User: A tryptophan sits in a helix at the site I'm looking at, on a CZB domain-containing protein from Bosea. What suits an antibody Fv there?

Target: MDYDDAIRAHSNWKTHLRNYIRNPDRSISATEVARDDVCELGCWIRGHGRSHAGLPAFSKLQLAHAQFHLAAADIISRADAGERVDDAVTFAAASPFGERSMEVVEALLSLRNQSKAAGTIGN

Starting Fv: VH: EVQLVQSGAEVKKPGESLRISCKGSGYTFTDSYIEWVRQMPGKGLEWMGDIHPATGKITYSPSFQGHVTISADKSISTAYLQWSSLKASDTAMYYCARKPRIPPDWDGYWGQGTLVTVSS VL: DIVMTQTPLSLPVTPGEPASISCKSSQSAFNKILGIDRLTWYLQKPGQSPQLLIYWGSNRASGVPDRFSGSGSGTDFTLKISRVEAEDVGVYYCQNNLKPPKTFGQGTKLEIK

Model: Every structure and binding outcome here is predicted rather than measured. Numbering runs sequentially along each chain. The starting Fv, our first baseline, has no reliable placement on the target.

User: Evaluate heavy Ile102→Tyr + light Ile33→Leu: better binder, worse binder, or equivalent?

Model: A worse binder, as modelled, so the baseline stays. The replacements add a ring to CDR-H3 and shift a hydrophobic branch in CDR-L1. Neither design docks convincingly, so contacts cannot explain the drop.

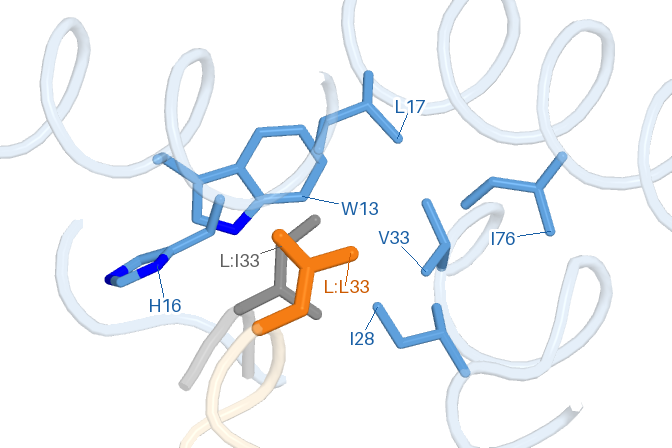
Light Ile33→Leu, old side chain gray and new orange, with target Trp13, His16, Leu17 and Ile28 in blue. Throughout, dashed lines are the polar contacts of just the one model drawn; a bond that most other predictions lack is treated as absent in the text.

User: Is heavy Ile102→Glu + light Arg38→Lys predicted to strengthen or weaken binding?

Model: Predicted to strengthen it, and both carry forward. A credible pose emerges: light Lys38 in CDR-L1 forms a salt bridge with target Glu32 and hydrogen-bonds to target Ser27's backbone. Heavy Glu102 grazes target Thr31 and Arg35. The charge pairing plausibly helps, though neither replacement is tested alone.

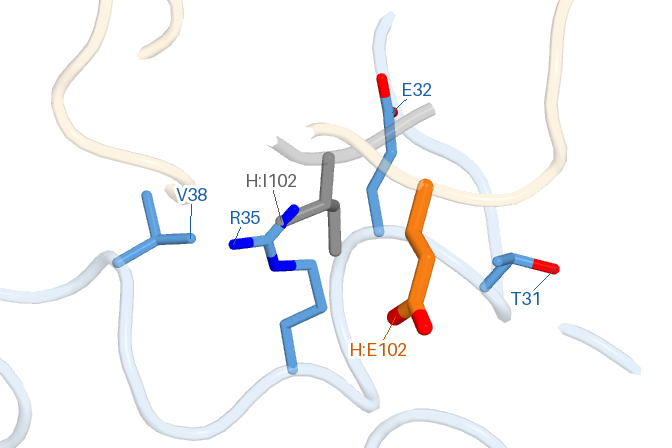
Heavy Ile102→Glu with target Thr31, Glu32 and Arg35.

User: Up, down, or flat: binding after heavy Asp105→Tyr + light Ile33→Leu?

Model: Flat in the prediction, so neither is kept. Light Leu33 retains isoleucine's backbone hydrogen bond to target Trp13 and its packing against target Trp13, His16 and Ile28, adding Leu17. Heavy 105 in CDR-H3 makes no lasting contact either way.

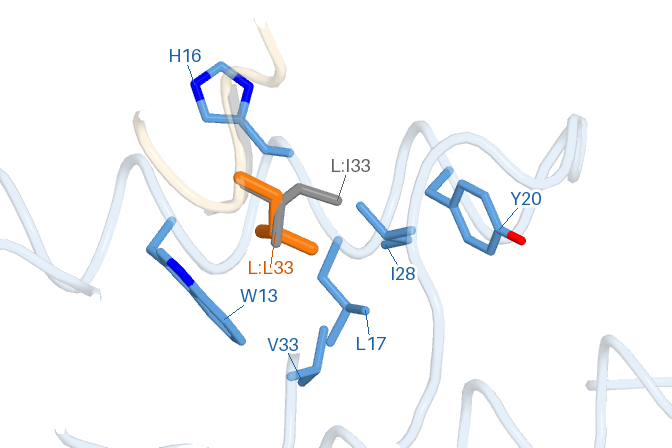
Light Ile33→Leu with target Trp13, His16, Leu17 and Ile28.

User: Would heavy His52→Arg + light Lys32→Pro + light Ile33→Leu be a step backward?

Model: No, a predicted step forward, and all three join the baseline. Light Leu33 again reaches target Leu17. Light 32 rests against target His16 before and after, while heavy 52 in CDR-H2 stays unengaged. Proline may stiffen CDR-L1 usefully, but the contacts do not explain why this round outdoes the previous one.

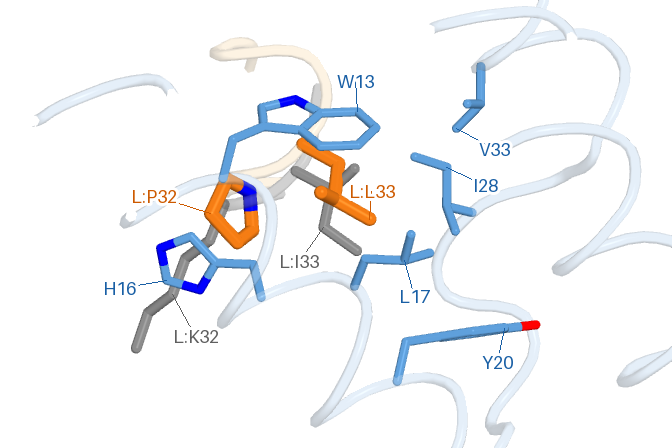
Light Lys32→Pro + light Ile33→Leu with target Trp13, His16, Leu17 and Ile28.

User: Evaluate heavy Thr55→Asp + heavy Pro103→Gly + heavy Pro104→Gly: better, worse, or equivalent?

Model: Equivalent by prediction, so the baseline holds. In CDR-H3, heavy Gly103 makes a backbone hydrogen bond to target Arg35, which proline only brushes, and heavy Gly104 comes just within reach of it. Heavy Arg101 loses its packing against target Thr31, perhaps cancelling that gain. Heavy 55 in CDR-H2 has no stable partner in either form.

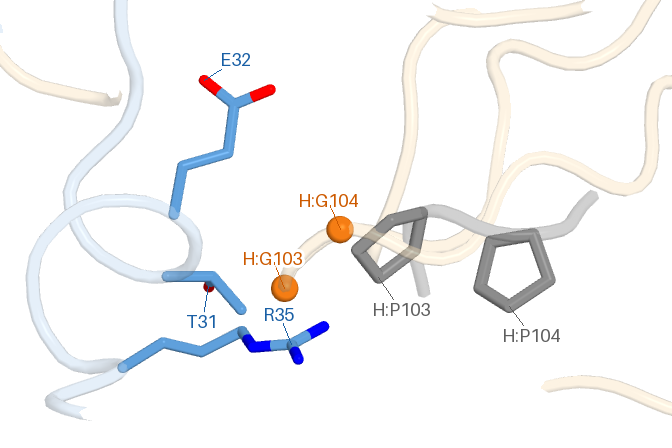
Heavy Pro103→Gly + heavy Pro104→Gly with target Thr31, Glu32 and Arg35, the old binder overlaid on the new pose.

User: Is heavy Pro103→Ala + light Ile36→Arg + light Leu98→Arg predicted to strengthen or weaken binding?

Model: Neither; predicted binding stays about the same, and nothing is kept. Light Arg36 in CDR-L1 turns a glancing contact with target Val38 into packing and a hydrogen bond to its backbone. Light 98 in CDR-L3 still meets target Ser27, and heavy 103 still skims target Arg35. Light Leu33 gains target Val33, but light Leu34, Lys38 and Lys99 respectively lose packing with target Ile28, the Ser27 bond and packing with Asp25. Gains and losses seem to balance.

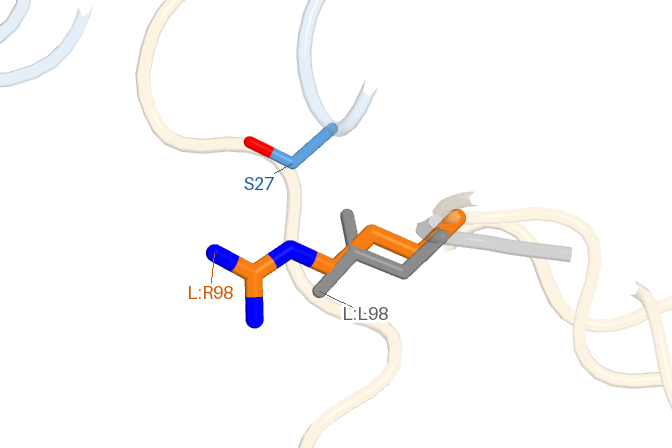
Light Leu98→Arg with target Ser27.

User: Up, down, or flat: binding after heavy Tyr33→His + light Lys99→Leu?

Model: Sharply down in the prediction, so the baseline stays. There, heavy Tyr33 in CDR-H1 lies against target Arg26, while light Lys99 in CDR-L3 packs against target Asp25 and Ser27 and salt-bridges the aspartate. The variant has no trustworthy pose. Losing the larger ring, the charge pair or both could be responsible.

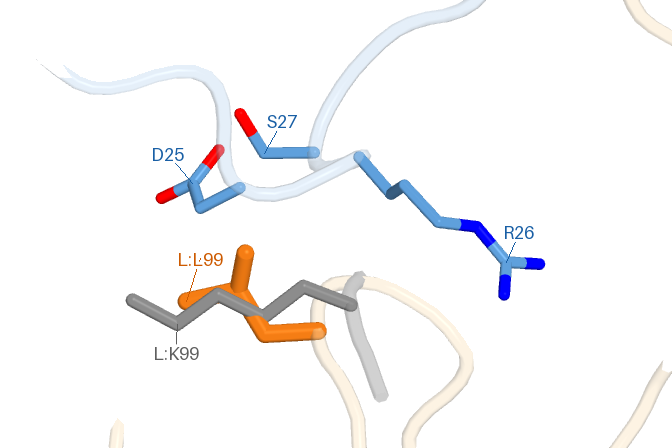
Light Lys99→Leu with target Asp25, Arg26 and Ser27.

User: Would light Phe30→Lys + light Gly35→Val be a step backward?

Model: No, a modelled step forward, and both CDR-L1 replacements are kept. Where glycine has no consistent contact, light Val35 nestles against target Val38, Cys39, Glu40 and Cys43, with a backbone-to-backbone hydrogen bond to Val38. Light 30 stays unengaged, so covering this patch is the likelier cause, though it is not isolated.

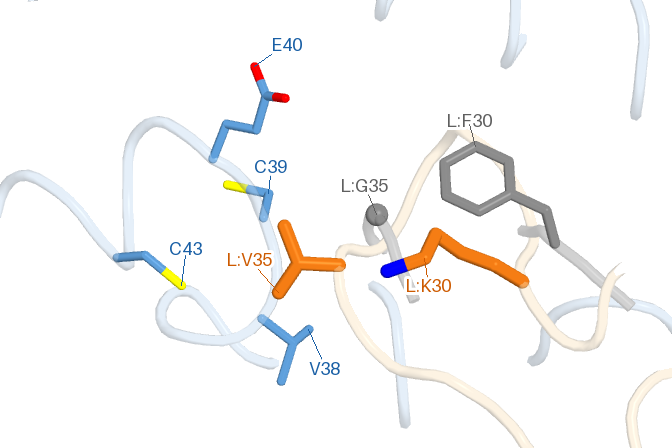
Light Phe30→Lys + light Gly35→Val with target Val38, Cys39, Glu40 and Cys43.

User: Evaluate heavy Lys99→Tyr + heavy Arg101→Asp + light Val35→Pro: better, worse, or equivalent?

Model: A better binder, as computed, and the new baseline. Light Pro35 still covers target Val38, Cys39 and Glu40, but loses Cys43 and the backbone bond. In CDR-H3, heavy Tyr99 newly grazes target Arg26, and heavy 101 trades faint contacts with target Ser29 and Thr31 for a potentially repulsive spot near Glu32.

Elsewhere, heavy Thr55 meets target Ala81, heavy Lys57 bonds to target Asp80's backbone, and light Pro32 gains target Ser27 as light Asn31 loosens its hold. The benefit may come from this wider resettling.

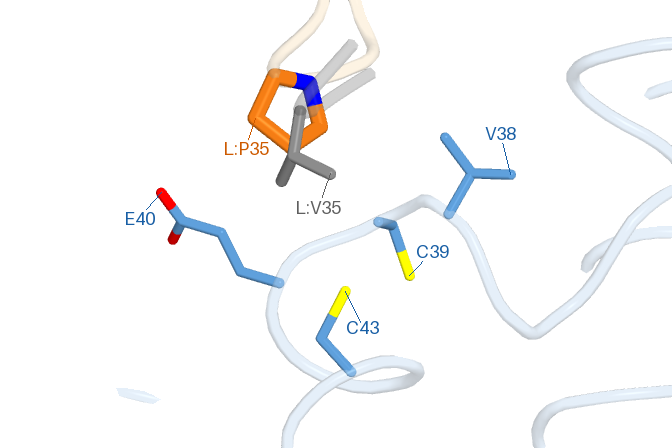
Light Val35→Pro with target Val38, Cys39, Glu40 and Cys43.

User: Is heavy Glu102→Tyr + light Asn31→Pro predicted to strengthen or weaken binding?

Model: Predicted to weaken it, so neither is kept. Heavy 102 shifts from target Thr31 to Arg35. Light 31 in CDR-L1 still brushes target Ser27, but no longer Ile28 or Glu32. Heavy Arg52 gains a hydrogen bond to target Ser77 and heavy Asp101 escapes target Glu32, but heavy Lys57 loses target Asp80. These mixed changes give no clear cause.

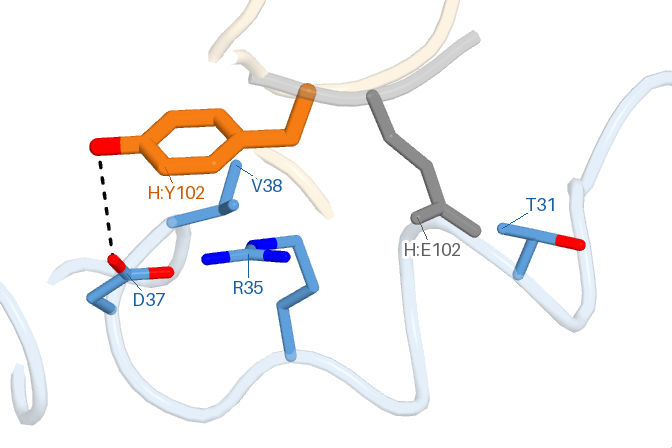
Heavy Glu102→Tyr with target Thr31, Arg35, Asp37 and Val38.

User: Up, down, or flat: binding after heavy Asp50→Thr + light Pro32→Ala?

Model: Far down, as modelled, and the baseline stands. Neutral threonine in CDR-H2 cannot keep heavy Asp50's salt bridge with target Arg26. Light Ala32 merely skims target His16 and Ile28, where proline sits snugly against Ser27 and Ile28. Heavy Lys57's bond and light Lys38's packing also disappear. Lost charge pairing and a looser loop are both plausible causes.

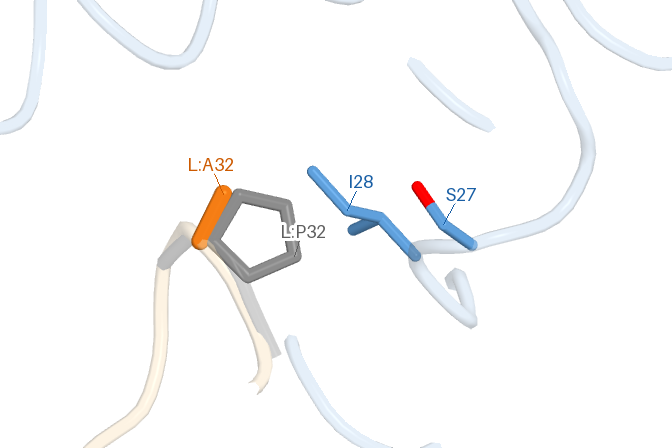
Light Pro32→Ala with target Ser27 and Ile28.

User: Would light Pro32→Leu + light Pro35→Tyr be a step backward?

Model: Yes, predicted binding worsens greatly, so both prolines stay. Light Leu32 leaves target Ser27 and Ile28 for a faint touch on His16, and light Tyr35 loses the patch around target Val38. Larger side chains make less contact here, suggesting that loop shape matters more than bulk.

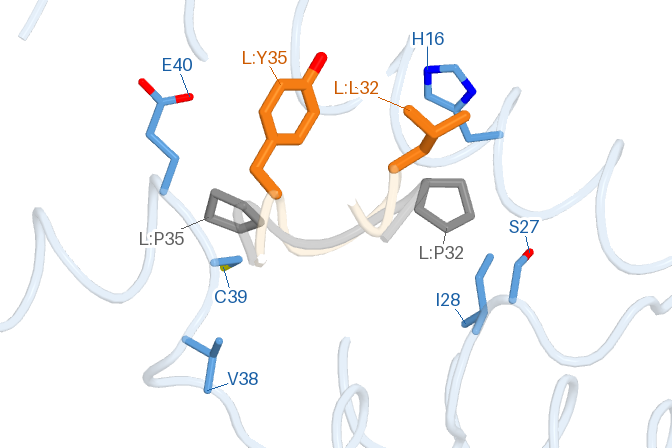
Light Pro32→Leu + light Pro35→Tyr with target His16, Ser27, Ile28 and Val38.

User: Evaluate heavy Lys57→Asn + light Leu33→Gly: better, worse, or equivalent?

Model: A much worse predicted binder, and neither is kept. The pose changes. Light 33 loses target Trp13, His16, Leu17 and Ile28, only grazing Glu40. Heavy 57 in CDR-H2 swaps its bond to target Asp80 for packing against Ala34. Glycine cannot fill that largely hydrophobic patch, which probably contributes.

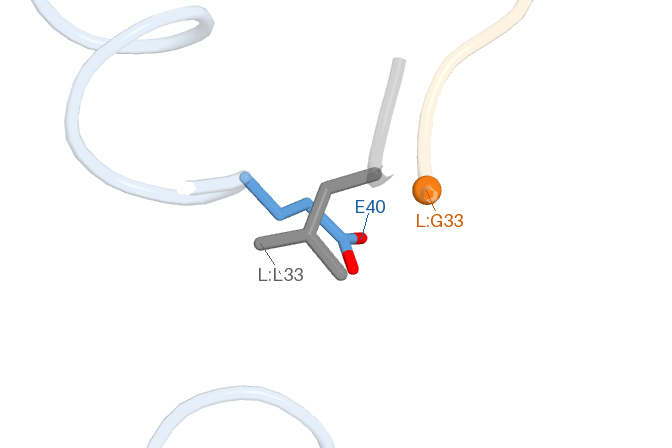
Light Leu33→Gly with target Glu40, the old binder overlaid on the new pose.

User: Is heavy Tyr33→Arg + heavy Asp101→Glu predicted to strengthen or weaken binding?

Model: Predicted to weaken it, so the baseline remains. Heavy Arg33 still lies against target Arg26, but exchanges tyrosine's hydrogen bond for adjacent positive charges, a likely penalty. Heavy Glu101 brushes target Ser29 and Glu32 without aspartate's close approach of like charges.

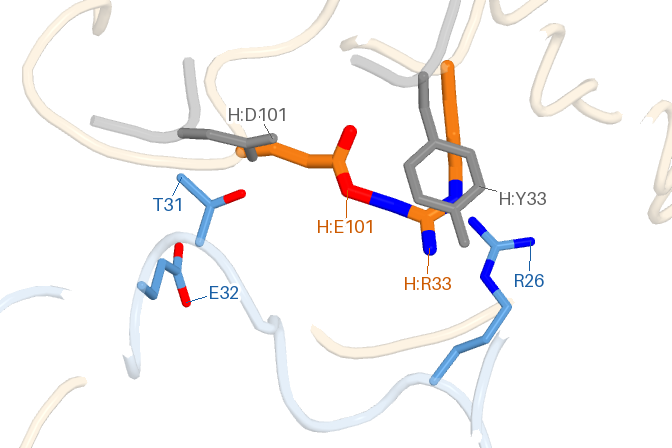
Heavy Tyr33→Arg + heavy Asp101→Glu with target Arg26, Thr31 and Glu32.

User: Which design comes out best, and what does this target want?

Model: The ninth round's design, predicted to bind far better than the start, with a confidently modelled interface: VH: EVQLVQSGAEVKKPGESLRISCKGSGYTFTDSYIEWVRQMPGKGLEWMGDIRPATGKITYSPSFQGHVTISADKSISTAYLQWSSLKASDTAMYYCARYPDEPPDWDGYWGQGTLVTVSS VL: DIVMTQTPLSLPVTPGEPASISCKSSQSAKNPLLPIDKLTWYLQKPGQSPQLLIYWGSNRASGVPDRFSGSGSGTDFTLKISRVEAEDVGVYYCQNNLKPPKTFGQGTKLEIK

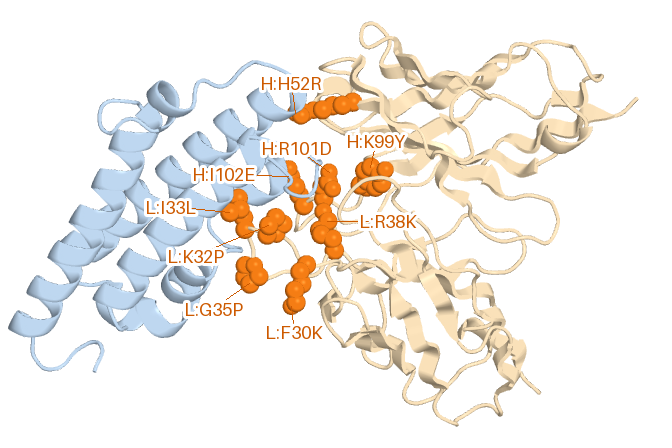
The final complex, target pale blue and binder pale orange, with side chains that differ from the start as orange spheres.

The predictions favor a compact, hydrophobic CDR-L1: light Leu33 against target Trp13 and its neighbours, light Pro32 on target Ser27 and Ile28, and light Leu34 and Pro35 over target Val38 and Cys39. Valine also suits light 35.

They also favor matched charges and hydrogen bonds. Target Arg26 takes acidic heavy Asp50, supported by heavy Tyr33 and Thr59. Target Glu32 takes light Lys38 and Trp56, target Asp25 takes light Lys99, and target Asp80's backbone takes heavy Lys57.

Judging from combined replacements, they disfavor removing the salt bridges, putting positive charge at heavy 33, stripping light 33 to glycine, replacing light Pro32 or placing a large ring at light 35.